User: The target is a nuclear transport factor 2 family protein from Phenylobacterium sp.

Target sequence: MPSQDDTRLTLERYAAAWLKGDLPTLSALYADDIVFTYLGQHGLAGRHEGKPRALAALAEFTRRTGRRLKAVTDVMAGPNLGALVVREAMGPDAVEVTRVLVYTVRGGLMRTCTIYDEDPALIDRLVGDKPL

Starting nanobody binder, numbered sequentially: QVQLQESGGGLVQAGGSLRLSCAASGSISSAFLIGWYRQAPGKQRELVAAIIIRRYIYYANSVKGRFTISRDNAANTVYLQMNSLKPEDTAVYYCNVDFLGRGLNNLDYWGQGTQVTVSS

Expert: All structures and binding outcomes here are predictions from computer-generated interfaces, not measurements.

User: Describe how a binder with proline in place of Tyr56, phenylalanine in place of Tyr58 and alanine in place of Leu104 compares with the starting baseline.

Expert: It is predicted to bind far more weakly, with no reliable pose. Tyr56 originally hydrogen-bonds to target Lys51 and touches Leu55, Tyr58 rests on target Pro52 and Arg53, and Leu104 hardly reaches the target. Proline removes that hydrogen bond and may distort CDR2, but no swap can be blamed individually.

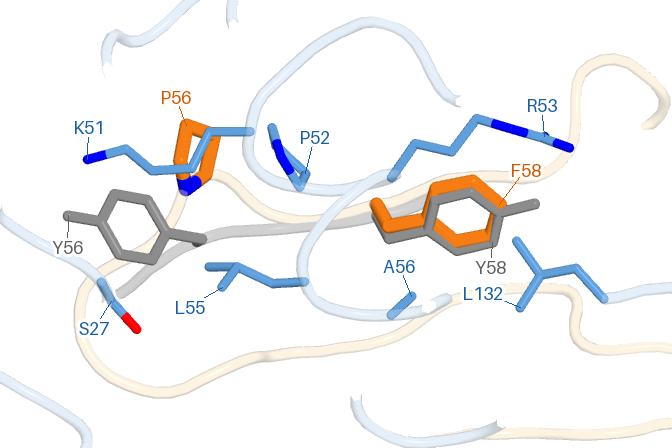
Proline at 56 and phenylalanine at 58 are overlaid on the earlier pose near target Lys51, Pro52 and Leu55, with old side chains gray, new ones orange and target residues blue. Throughout, dashed lines are the polar contacts of just the one model drawn; the discussion ignores those that don't recur across predictions.

User: True or false: phenylalanine in place of binder Leu33 weakens binding.

Expert: True; predicted binding is much weaker, with no dependable pose. Leu33 in CDR1 sits against Ala56 on a target helix, where a rigid ring probably lacks room.

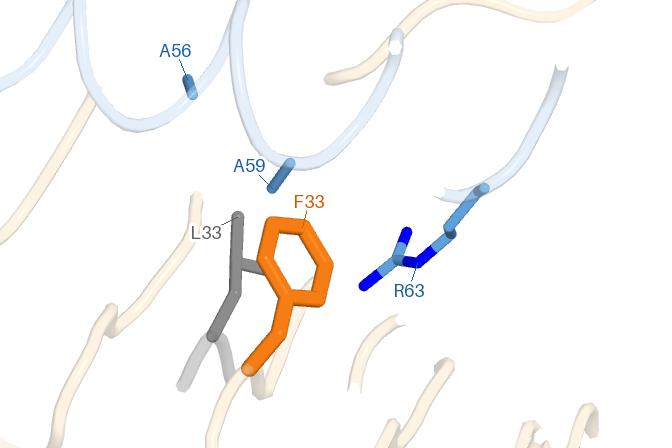
Phenylalanine at 33 is shown near target Ala56, Ala59 and Arg63.

User: Should glutamate in place of binder Asn105 bind worse than the baseline?

Expert: No, it should bind about the same. Neither side chain makes a lasting target contact from this CDR3 position. Binder Arg102 loses its hold on target Lys20, apparently at little cost.

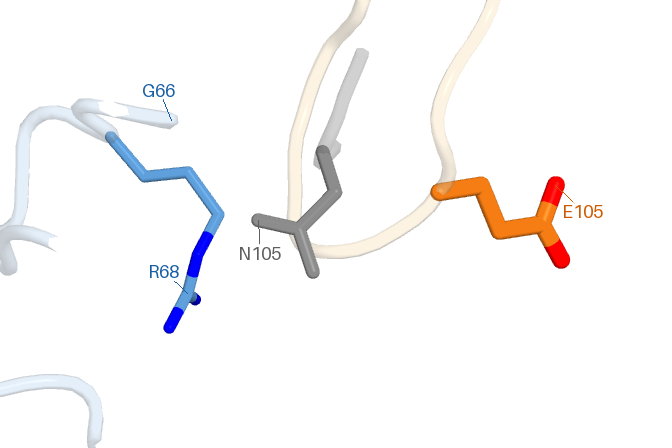
Glutamate at 105 is shown near target Gly66 and Arg68.

User: With glutamate in place of Asp108, does the binder attach better?

Expert: No, it is expected to attach far less well. Both acids form a salt bridge with target Arg63, but binder Ile53 loses target Pro24 and binder Leu100 loses target Leu23. The longer side chain may preserve the bridge only by shifting the binder.

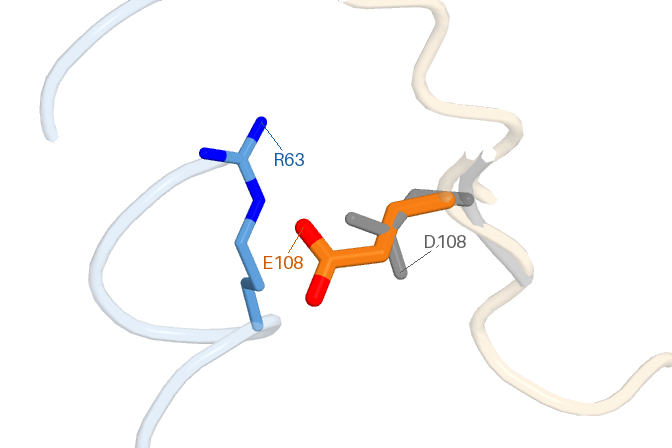
Glutamate at 108 is shown with target Arg63.

User: Describe how the mutant with proline in place of Asp108 binds.

Expert: Far more weakly than the baseline, by prediction, and without a trustworthy pose. Proline cannot form the salt bridge with target Arg63 and may bend the base of CDR3. Together with glutamate, this suggests both charge and geometry matter.

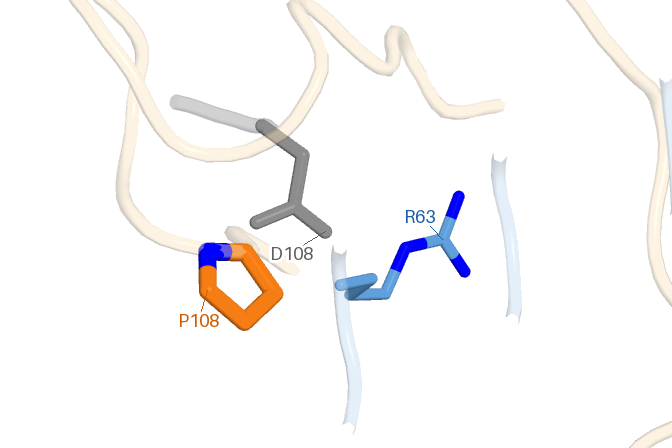
Proline at 108 is overlaid on the earlier pose beside target Arg63.

User: True or false: aspartate in place of binder Asn106 weakens binding.

Expert: False; predicted binding is roughly equal. Neither residue steadily touches the target from this part of CDR3. Binder Leu33 slips off target Ala56 and binder Arg102 off target Lys20, without evident penalty.

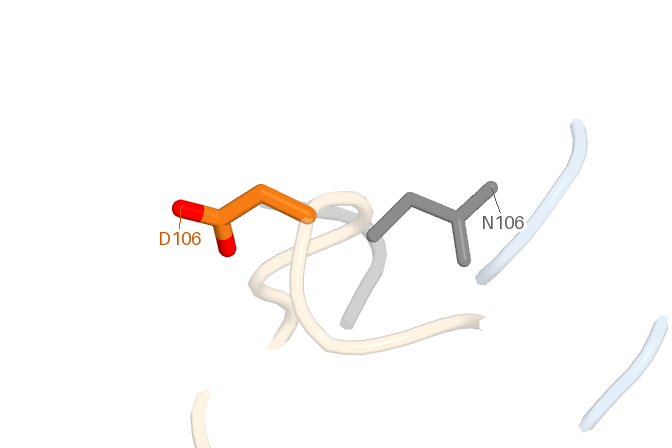
Aspartate at 106 is shown with no target residue nearby.

User: Should a binder with methionine in place of Ile52, tyrosine in place of Arg102 and serine in place of Leu104 bind worse?

Expert: No, it should roughly match the baseline. Methionine keeps isoleucine's hydrophobic contacts with target Pro52, Leu55 and Ala56. Tyrosine still touches target Gly21 but gives up the hydrogen bond to Lys20's backbone, while position 104 stays marginal.

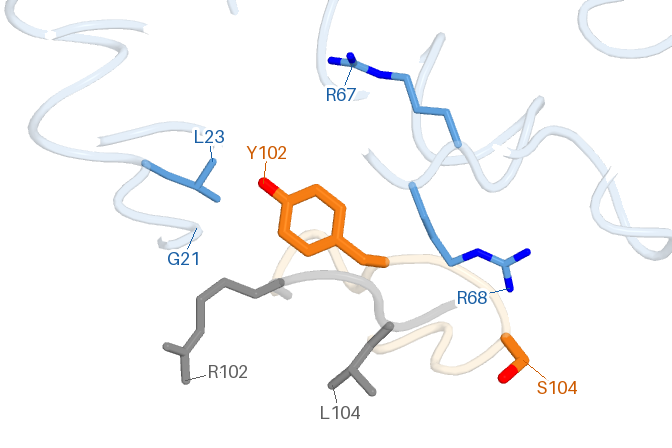
Tyrosine at 102 and serine at 104 are shown near target Gly21, Leu23 and Arg68.

User: With leucine in place of Asp98, does the binder attach better?

Expert: Yes, it is predicted to attach far better, and this mutant becomes the baseline. Asp98 in CDR3 forms a salt bridge with target Arg63, whereas leucine only grazes Ala59 and Arg63. A few hydrophobic contacts elsewhere also disappear, so contacts alone don't explain the gain. Perhaps burying an acid here costs more than its bridge repays, especially with binder Asp108 already pairing with that arginine.

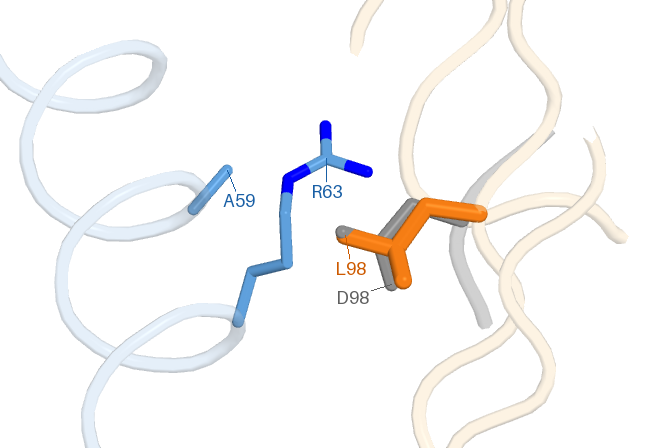
Leucine at 98 is shown beside target Ala59 and Arg63.

User: Describe how glutamate in place of binder Arg102 compares with this baseline.

Expert: Modelled binding is about the same. The hydrogen bond to target Lys20's backbone gives way to a glancing contact with target Arg68. Tolerating a charge reversal suggests this position contributes little.

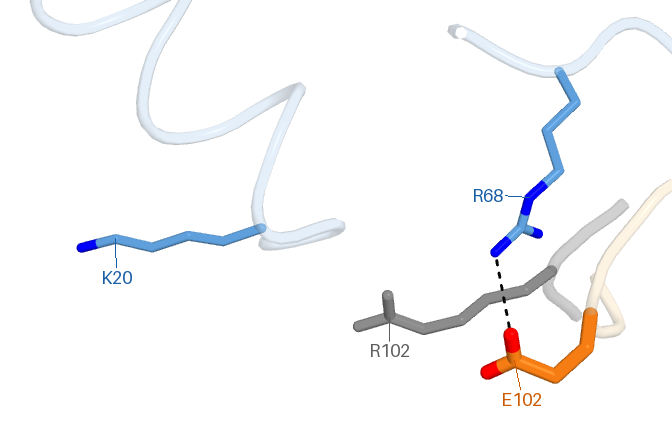
Glutamate at 102 is shown with target Lys20 and Arg68.

User: True or false: threonine in place of binder Tyr58 weakens binding.

Expert: True, it is predicted to bind less tightly. The tyrosine in CDR2 spans target Pro52, Arg53 and Leu132, but threonine reaches only Pro52. A broad ring seems better suited to covering this surface.

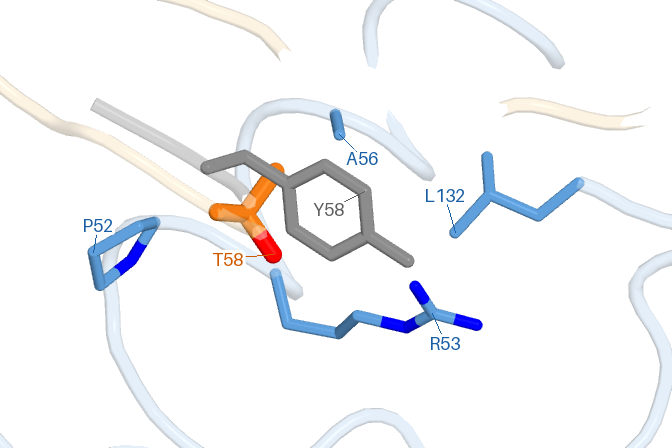
Threonine at 58 is shown with target Pro52, Arg53 and Leu132.

User: Now that the binder carries Leu98, should glutamate in place of Asn105 bind worse?

Expert: No, it should again bind about as well as the baseline. Neither side chain settles against the target, so the added charge probably stays in water.

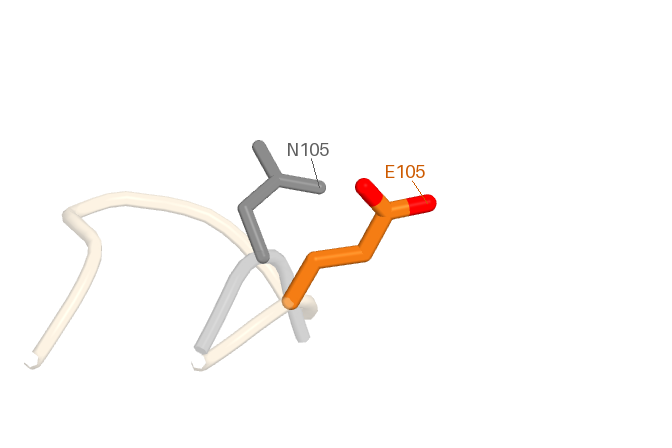
Glutamate at 105 is shown with no target residue nearby.

User: With tryptophan in place of Phe32, does the binder attach better?

Expert: No, it is expected to attach about as before. Phe32 in CDR1 lies on target Leu23 and Ala59, and tryptophan also reaches Leu58 and Thr62. However, binder Leu100 loses target Thr62 and binder Leu104 loses target Arg68, so the larger ring may merely redistribute the packing.

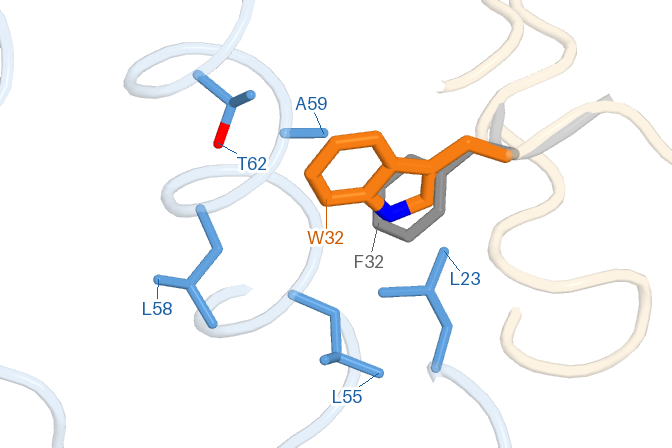
Tryptophan at 32 is shown with target Leu23, Leu58, Ala59 and Thr62.

User: Describe how a binder with leucine in place of Ile52, glycine in place of Arg54 and glutamate in place of Arg102 compares with the baseline.

Expert: It is predicted to bind more tightly, and all three swaps enter the baseline. Leu52 keeps the contacts with target Leu55 and Ala56, position 54 stays out of contact, and Glu102 gives up the bond to target Lys20. Binder Phe32 gains target Leu58 and Thr62, and binder Leu33 gains target Ala59, though some contacts with the target's tail are lost. The CDR2 swaps may let CDR1 settle closer, since Glu102 alone changes little, but neither is isolated.

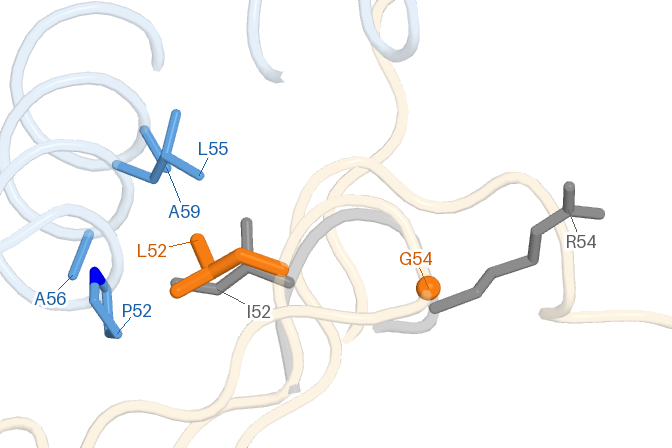
Leucine at 52 and glycine at 54 are shown near target Pro52, Leu55, Ala56 and Ala59.

User: True or false: a binder with threonine in place of Phe32, phenylalanine in place of Leu52 and glutamate in place of Asp108 binds less tightly.

Expert: True; predicted binding is far weaker. Threonine keeps target Leu23 but loses Leu58, Ala59 and Thr62. Phe52 holds target Leu55 while trading Ala56 for Ala59, and Glu108 retains the bridge to target Arg63. Losing the ring at 32 plausibly hurts, but Glu108 alone is very damaging in the starting design, so the blame cannot be apportioned.

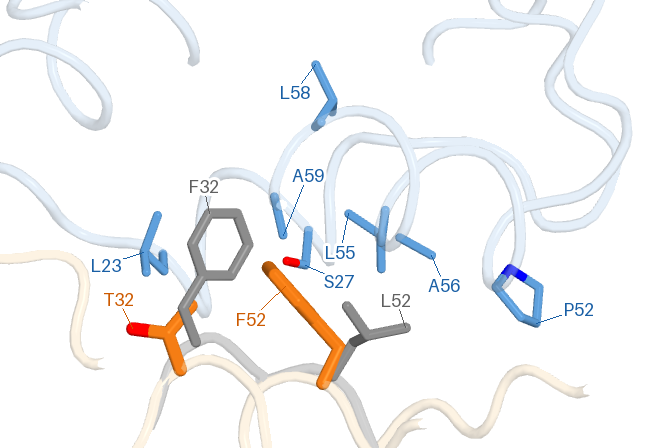
Threonine at 32 and phenylalanine at 52 are shown with target Leu23, Leu55, Leu58 and Ala59.

User: Should a binder with leucine in place of Ile34, valine in place of Ile53 and proline in place of Asn106 bind worse?

Expert: No, it should bind about like the baseline, which stays unchanged. Position 34 remains out of contact. Valine keeps target Leu23, exchanging Pro24 and Leu55 for Ser27. In this baseline Asn106 hydrogen-bonds to target Arg68 and Thr62's backbone; proline instead rests against Thr62 and Gly66. Gains and losses may cancel.

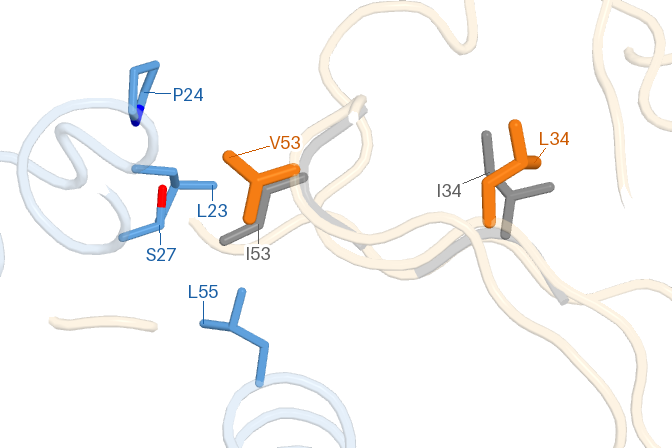
Leucine at 34 and valine at 53 are shown with target Leu23, Pro24, Ser27 and Leu55.

User: Which design is best overall?

Expert: The binder carrying Leu52, Gly54, Leu98 and Glu102, which is predicted to bind far better than the start and has a confidently modelled interface.

Its sequence is: QVQLQESGGGLVQAGGSLRLSCAASGSISSAFLIGWYRQAPGKQRELVAAILIGRYIYYANSVKGRFTISRDNAANTVYLQMNSLKPEDTAVYYCNVLFLGEGLNNLDYWGQGTQVTVSS

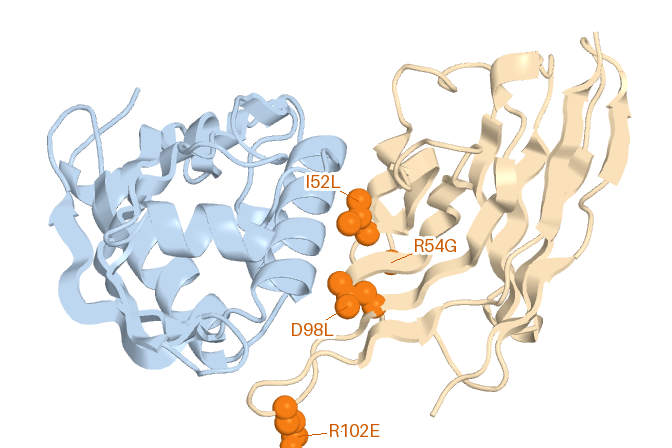
The whole final complex shows the target in pale blue, the binder in pale orange and the changed side chains as orange spheres.

User: What does this target want from a binder?

Expert: The predictions favor hydrophobic cover over the target's helical patch of Leu23, Leu55, Ala56 and Ala59. On the binder, that means phenylalanine or tryptophan at 32, leucine at 33 and aliphatic side chains at 52 and 53. Beside these, binder Tyr56 hydrogen-bonds to target Lys51, and a broad ring at binder position 58 covers target Pro52, Arg53 and Leu132.

Around target Arg63, they favor a short acid at binder position 108 and leucine over aspartate at 98. Binder Tyr37 and Asn96 also hydrogen-bond to that arginine, though neither is varied. Binder positions 102, 105 and 106 tolerate the swaps tried.

The changes to avoid in the binder are phenylalanine at 33, threonine at 58, and glutamate or proline at 108. Proline at 56 and threonine at 32 are also suspect, though each appears only alongside other swaps.